# Substitutions in a minibinder against FliT

The target is the flagellar protein FliT from Marinococcus, or possibly one domain of it. The site is largely helical and mixes hydrophobic side chains with acidic and basic ones. The binder has 66 residues, forming two helices joined by a loop.

Target sequence: MSVVRKLYVTTRELYEKVAQPMPVNEQPRDEYIESVDLFLQARDQQLKGLPPVEKWTEAERQLGEETIKMNRYIDGRLASWKQVIQEELQGSRQKRRHMGKYEQSGATASAYFFDSKN

Starting binder: MSKKEEKKIILITYNLEFASKLIKDAKRIEELAKKNGGLSKAERKLLRRIVIEALKFAEFAEKYFS

Modelled complex:
Amino acid sequence: MSVVRKLYVTTRELYEKVAQPMPVNEQPRDEYIESVDLFLQARDQQLKGLPPVEKWTEAERQLGEETIKMNRYIDGRLASWKQVIQEELQGSRQKRRHMGKYEQSGATASAYFFDSKN
Amino acid sequence: MSKKEEKKIILITYNLEFASKLIKDAKRIEELAKKNGGLSKAERKLLRRIVIEALKFAEFAEKYFS
């Protein structure tokens, strides 16, 4: 399989992975993040190995364009996760230890995964 | 400037601005984490990784549109 095709496949798998909601509970969240990191590591090697564009077939150029489109979505999802983590850290003021129970649903973050695509 | 060169500049600029914003935010997030319960090792890795990914796709855009 050509490196361009491997990059597309890995990017598609990453796209599908980040379309899932980031888990609320720490251990499933850590496992999810580590899974995403494995795809990103594979993509690192594939990007380094790309041949000059003039050697790409027409099919490979089309895969490159699709890869760029998918990556824009992936970037947006990663930024939204950063925002969720940041808000959780800031939200500790509202939850304060003086409150009896905490709602741990993560409904805001979960709600986005059904509306996000492309 | 050609349409191809214009697309290259736009994509590279997008990725650099995205990375720059994340770098500024990363220091703030680390400071908040010290005050408010910390980050897991995986979460910290993710924050560093996002910046790297934006820069790598700037390089990809340069190769693709060159």

All structures and binding outcomes here come from computation, not measurement. Each variant is compared with its parent, the best design up to that point. Residues belong to the binder unless labelled as FliT's.

## Lysine in place of Tyr14, valine in place of Ile29

From what the model says, this pair likely diminishes binding. Both positions lie in the first helix. Tyr14 only grazes FliT Arg72 and Asp75, and lysine finds no lasting partner. Val29 still rests against FliT Lys82 and Gln86, but Leu22 loses its contact with that lysine. Thinner packing may be the cost, though neither substitution is tested alone.

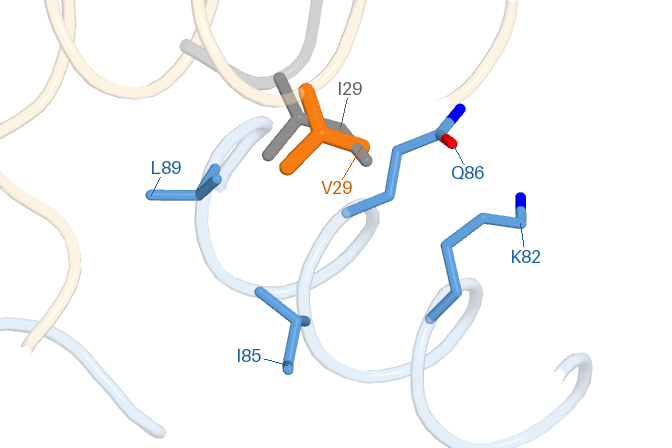
Valine (orange) in place of Ile29 (gray), with FliT Lys82, Ile85, Gln86 and Leu89 (blue). Dashes in these pictures mark polar contacts in a single prediction; the discussion ignores those that don't recur across predictions.

## Serine in place of Arg28, valine of Ala33, glutamate of Leu47, tyrosine of Lys56

One would expect this variant to bind far more weakly than the parent. It cannot be placed reliably on the target, so its contacts are unknown. In the parent, Ala33 meets FliT Leu89, Leu47 leans on FliT Lys82, and Lys56 forms a salt bridge with FliT Asp44. Any of the changes could contribute.

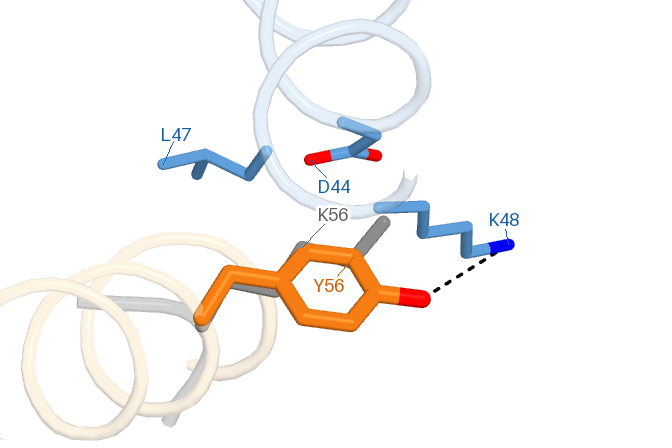
Tyrosine in place of Lys56, with FliT Asp44, Leu47 and Lys48.

## Glutamate in place of Lys4, aspartate of Phe18, leucine of Asn36, methionine of Phe57

Predicted affinity is lower than the parent's, and the binding geometry is again uncertain. The variant gives up two aromatic rings: Phe18, against FliT Asp75 and Ala79, and Phe57, among FliT Arg43, Leu47, Thr67 and Asn71. A leucine side chain also cannot reproduce the hydrogen bond from Asn36 to the backbone of FliT Leu89.

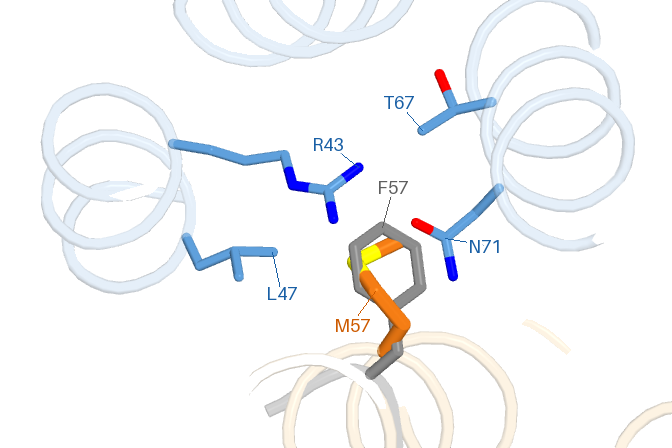
Methionine in place of Phe57, with FliT Arg43, Leu47, Thr67 and Asn71.

## Glutamate in place of Leu11, lysine of Arg28, aspartate of Glu53, phenylalanine of Tyr64

According to the model, these substitutions likely enhance binding. Position 11 trades packing against FliT Ile68 for a salt bridge with FliT Arg72. Asp53 keeps the bridge to FliT Arg43, while its acidic neighbour on FliT changes from Asp44 to Asp75. Phe64 loses a hydrogen bond to the backbone of FliT Arg61 but lies against that residue, and position 28 stays peripheral.

The new charge pair is a plausible contributor, though this variant cannot separate the effects. All four substitutions are carried forward.

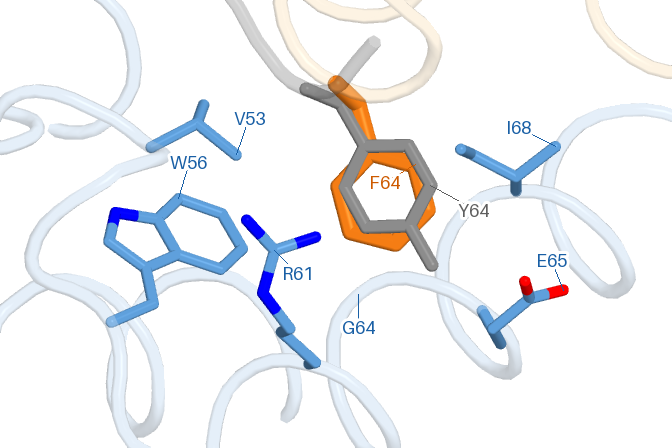
Phenylalanine in place of Tyr64, with FliT Trp56, Arg61, Glu65 and Ile68.

## Lysine in place of Tyr14, aspartate of Ile29, valine of Leu46, asparagine of Ile52

This variant is expected to bind more weakly than its new parent. Lys14 gives up tyrosine's hydrogen bond to FliT Asp75 and puts a positive charge beside FliT Arg72. Val46 still reaches FliT Ile33 and Trp81. Asp29 pairs with FliT Lys82 and Asn52 hydrogen-bonds to FliT Asp44, showing that added polar contacts need not yield a net gain.

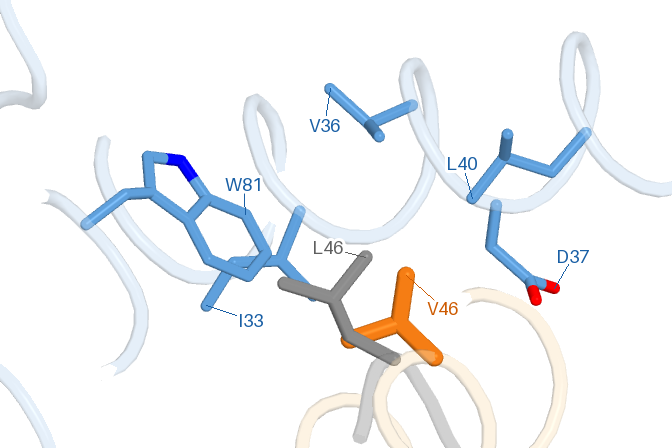
Valine in place of Leu46, with FliT Ile33, Asp37 and Trp81.

## Leucine in place of Glu11, tyrosine of Phe18, lysine of Ala42, leucine of Phe60

Computed affinity falls below the parent's. Leu11 forfeits the bridge to FliT Arg72. The smaller Leu60 retains FliT Leu50 and Trp56 but no longer reaches FliT Leu7, Leu47 or Ile68. These losses seem to outweigh a hydrogen bond from Tyr18 to the backbone of FliT Asp75 and a bridge from Lys42 to FliT Glu34.

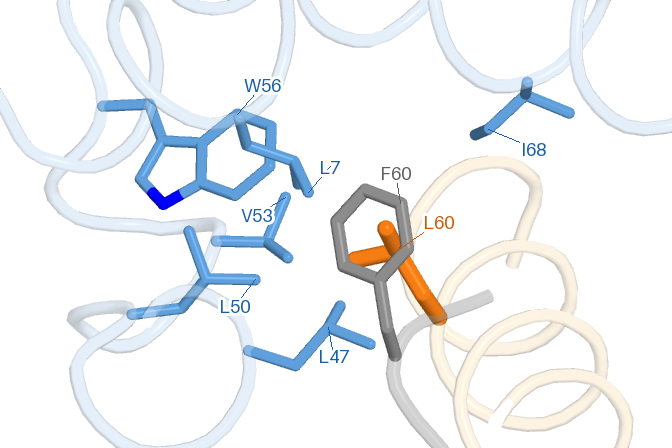
Leucine in place of Phe60, with FliT Leu7, Leu47, Leu50, Trp56 and Ile68.

## Asparagine in place of Lys8

The model suggests that this substitution likely enhances binding. Neither side chain at this first-helix position holds a contact with the target. Elsewhere, Glu43 and the Gly38 backbone engage FliT Arg97, while a few other contacts lapse. The contacts offer no clear explanation, but Asn8 joins the parent.

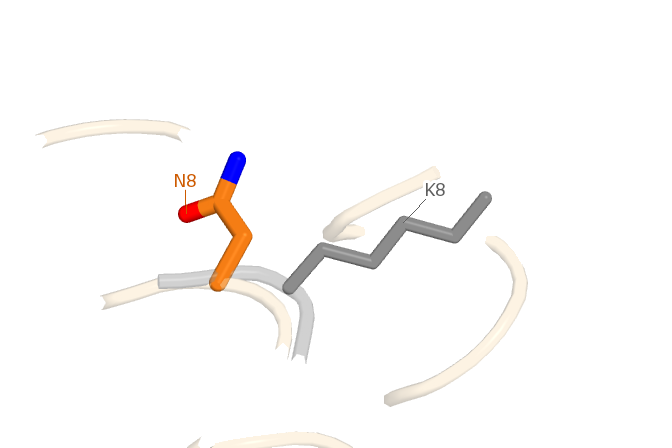
Asparagine in place of Lys8, with no FliT residue near enough to draw.

## Threonine in place of Ile29, tyrosine in place of Ala33

One would expect much weaker binding from this pair. Thr29 hydrogen-bonds to FliT Gln86 but loses isoleucine's packing against FliT Lys82 and Gln86, whose methylene groups offer a nonpolar surface. Tyr33 adds bulk without finding a stable partner. Either change could be responsible.

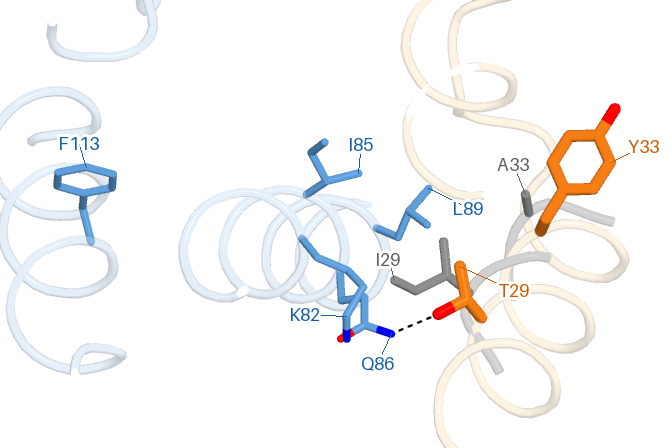
Threonine in place of Ile29 and tyrosine in place of Ala33, with FliT Lys82, Gln86 and Leu89.

## Arginine in place of Lys45

Predicted affinity is similar to the parent's. In the second helix, lysine already bridges to FliT Asp37, and arginine's broader charged group reaches FliT Glu34 as well. Either cation appears to suit this acidic patch, and the parent keeps lysine.

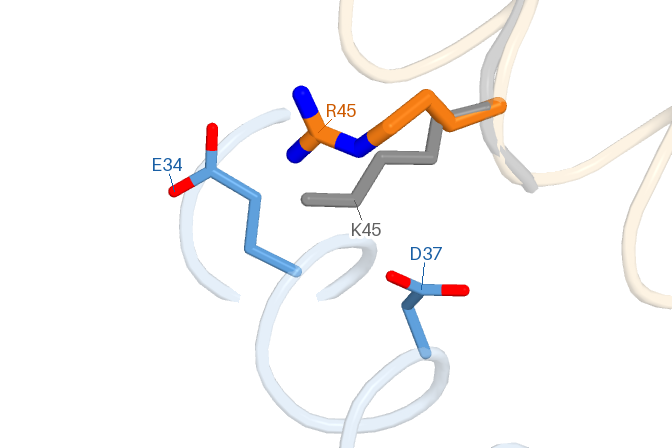
Arginine in place of Lys45, with FliT Glu34 and Asp37.

## Glycine in place of Asp25, glutamine in place of Asp53

By the model's account, these substitutions likely diminish binding. Each removes a salt bridge, from Asp25 to FliT Lys82 and from Asp53 to FliT Arg43. Gln53 hydrogen-bonds to that arginine and to the backbone of FliT Leu40, but these neutral bonds apparently do not cover the combined loss.

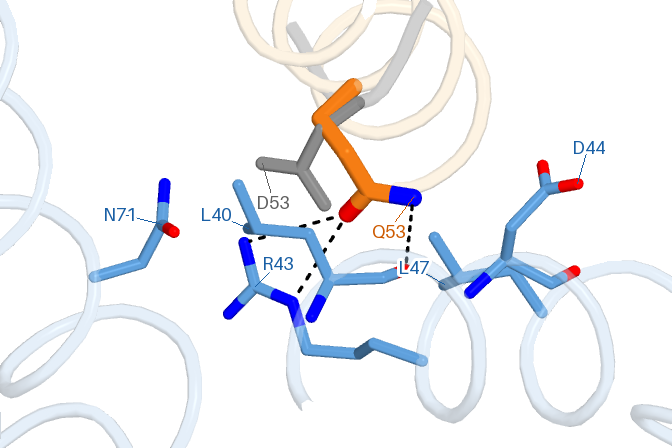
Glutamine in place of Asp53, with FliT Leu40, Arg43 and Asp44.

## Glutamate in place of Leu39

This variant is expected to bind less tightly than the parent. Both side chains reach from the loop to FliT Leu89, but a carboxylate is probably a poorer partner for that hydrophobic residue. The links from Gly38 and Glu43 to FliT Arg97 also disappear.

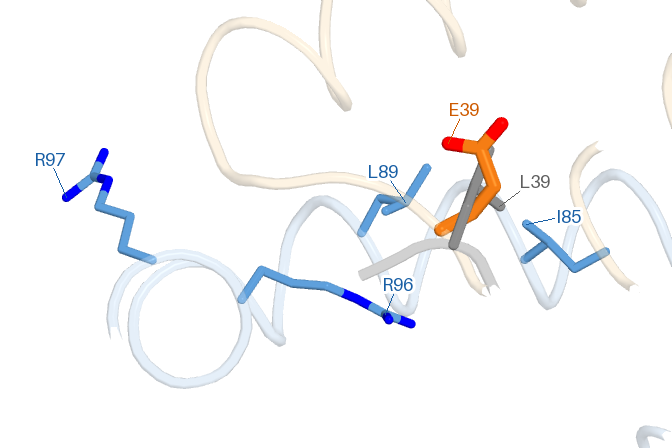
Glutamate in place of Leu39, with FliT Ile85, Leu89 and Arg97.

## Glutamate in place of Asp53

Modelled affinity is far lower with this return to the starting residue. Both acids touch FliT Leu40 and bridge to FliT Arg43, but the longer glutamate puts its charge near FliT Asp44 instead of FliT Asp75. Lys45 also loses its bridge to FliT Asp37, and the links to FliT Arg97 lapse. The position of the charge seems to matter, down to one methylene group.

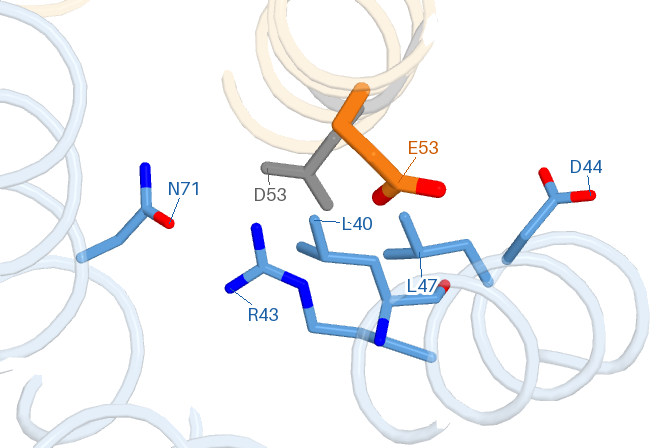
Glutamate in place of Asp53, with FliT Leu40, Arg43 and Asp44.

## Glutamine in place of Glu11, isoleucine of Phe18, isoleucine of Arg48, arginine of Phe64

From what the model says, this set likely diminishes binding greatly. The binder shifts on the target, and positions 11 and 18 lose their hold, while position 48 has none before or after. Phe64 spans FliT Trp56, Arg61, Gly64, Glu65 and Ile68, whereas arginine keeps only the last, suggesting that this surface prefers an uncharged ring.

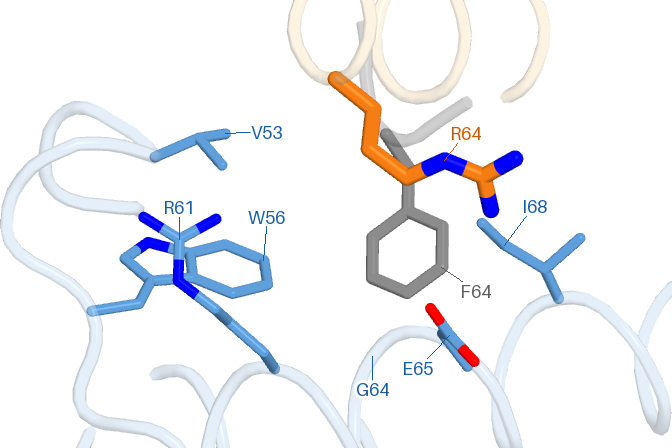
Arginine in place of Phe64, with FliT Trp56, Arg61, Glu65 and Ile68.

## Glutamine in place of Glu11, leucine in place of Arg48

One would expect this variant to bind far more weakly than the parent. Glutamine has roughly glutamate's shape without its charge, and the bridge to FliT Arg72 vanishes. Position 48 stays off the interface, making position 11 the likelier cause.

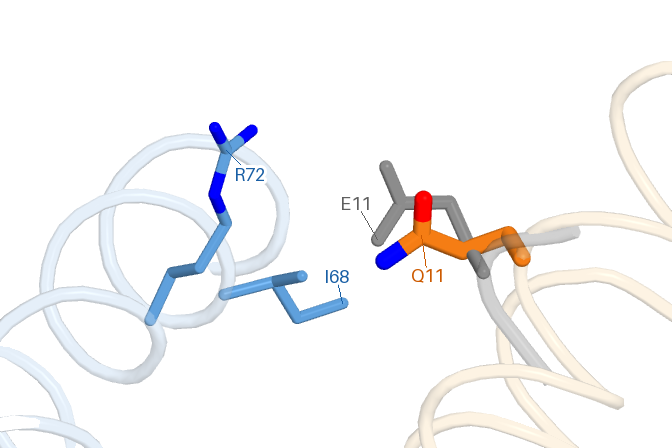
Glutamine in place of Glu11, with FliT Ile68 and Arg72.

## Methionine in place of Glu11

Predicted affinity is far below the parent's. Methionine merely brushes FliT Ile68 and Arg72 and cannot form a salt bridge. Because this substitution stands alone, it is the clearest evidence that position 11 benefits from a negative charge.

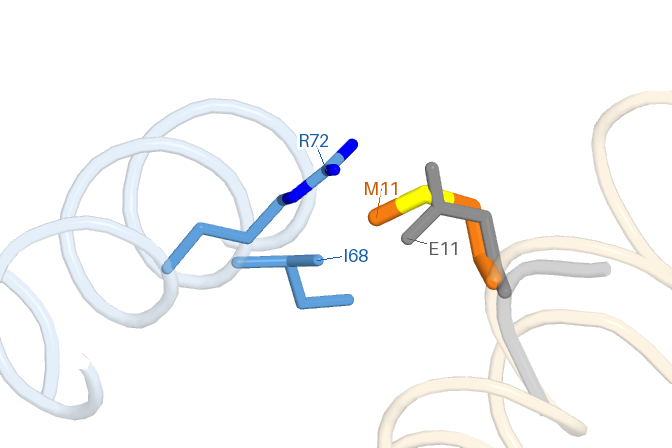
Methionine in place of Glu11, with FliT Ile68 and Arg72.

## Tryptophan in place of both Tyr14 and Ile29

The model indicates that this pair likely weakens binding sharply. Trp14 lies against FliT Arg72 and Asp75, while Trp29 adds contact with FliT Ile85 and a hydrogen bond to FliT Gln86. However, the binder moves from its parent's position, perhaps because the large rings do not fit the original arrangement.

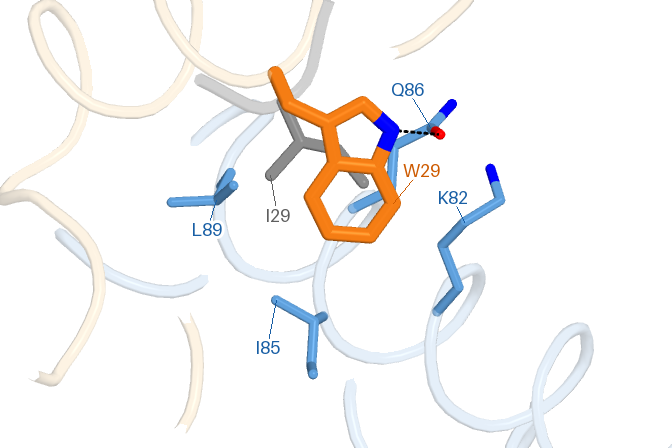
Tryptophan in place of Ile29, with FliT Lys82, Ile85 and Gln86.

## Glycine in place of Lys56, leucine in place of Phe65

One would expect this variant to bind more tightly than the parent. Gly56 surrenders a salt bridge with FliT Asp44 but also removes a positive charge beside FliT Lys48. Leu65 touches FliT Ile68, as phenylalanine does. In the first helix, Glu11 gains packing against FliT Ile68, and Tyr14 against FliT Asp75.

Reduced repulsion or a closer fit may explain the gain, although neither substitution is isolated. Both are carried forward.

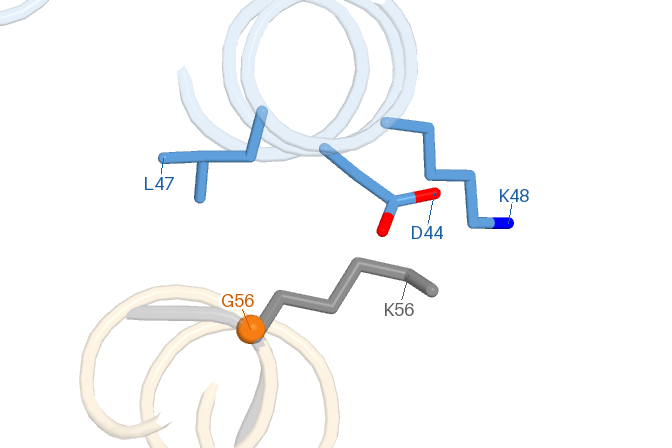
Glycine in place of Lys56, with FliT Asp44, Leu47 and Lys48.

## Tyrosine in place of Leu32

Computed affinity is about the same as the parent's. Tyrosine keeps contact with FliT Leu89 and exchanges FliT Gln90 for FliT Arg93, while Asn36 loses its hydrogen bond to the target backbone. The trade appears even, and Leu32 stays.

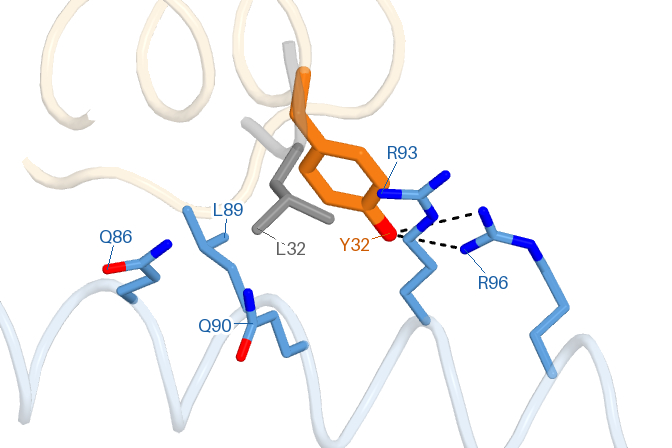
Tyrosine in place of Leu32, with FliT Leu89, Gln90 and Arg93.

## Leucine in place of Tyr14, glutamine of Phe18, threonine of both Ile29 and Arg49

According to the model, these substitutions likely diminish binding severely. Positions 14 and 18 let go of FliT Asp75, Thr29 leaves FliT Lys82, and Thr49 reduces a salt bridge with FliT Asp37 to a hydrogen bond. The unchanged Glu11 and Asp25 lose their bridges too, so the disruption seems to spread along the first helix despite extra packing by Leu22.

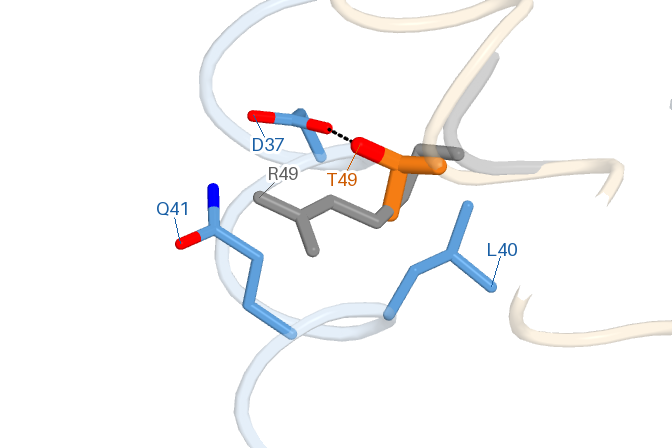
Threonine in place of Arg49, with FliT Asp37, Leu40 and Gln41.

## The resulting design and what FliT favors

The best design is the variant that introduces Gly56 and Leu65, inheriting Asn8, Glu11, Lys28, Asp53 and Phe64. It is predicted to bind far better than the starting binder, with a confidently modelled interface.

Final binder: MSKKEEKNIIEITYNLEFASKLIKDAKKIEELAKKNGGLSKAERKLLRRIVIDALGFAEFAEKFLS

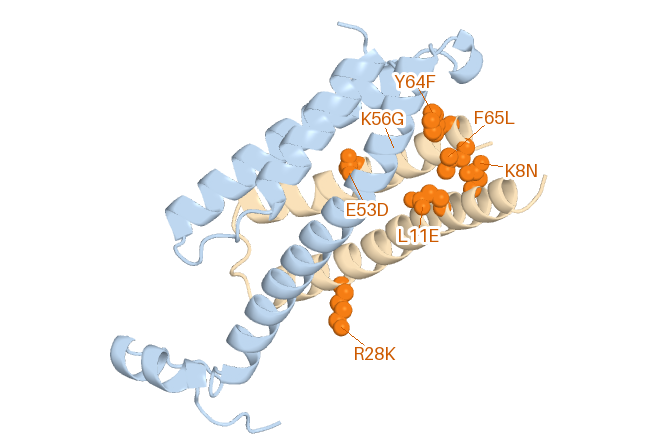
The final complex, with FliT pale blue, the binder pale orange and substituted side chains as orange spheres.

The predictions favor precisely placed acids: glutamate at position 11 facing FliT Arg72, and aspartate at 53 facing FliT Arg43. Single substitutions support both, as they do hydrophobic Leu39 against FliT Leu89. Asp25 and Arg49 provide further modelled salt bridges, while position 45 accepts lysine or arginine and position 32 leucine or tyrosine.

For packing, the predictions favor phenylalanines at 57, 60 and 64 over the surface around FliT Leu47, Trp56 and Ile68, along with Tyr14, Phe18 and Ile29 in the first helix. This evidence comes from combined substitutions and is less certain, as is the case for glycine at 56.

The changes to avoid, on these predictions, are neutralizing Glu11, lengthening Asp53, putting an acid at 39, stripping the aromatic rings from 18, 57, 60 or 64, and enlarging positions 14 and 29 together.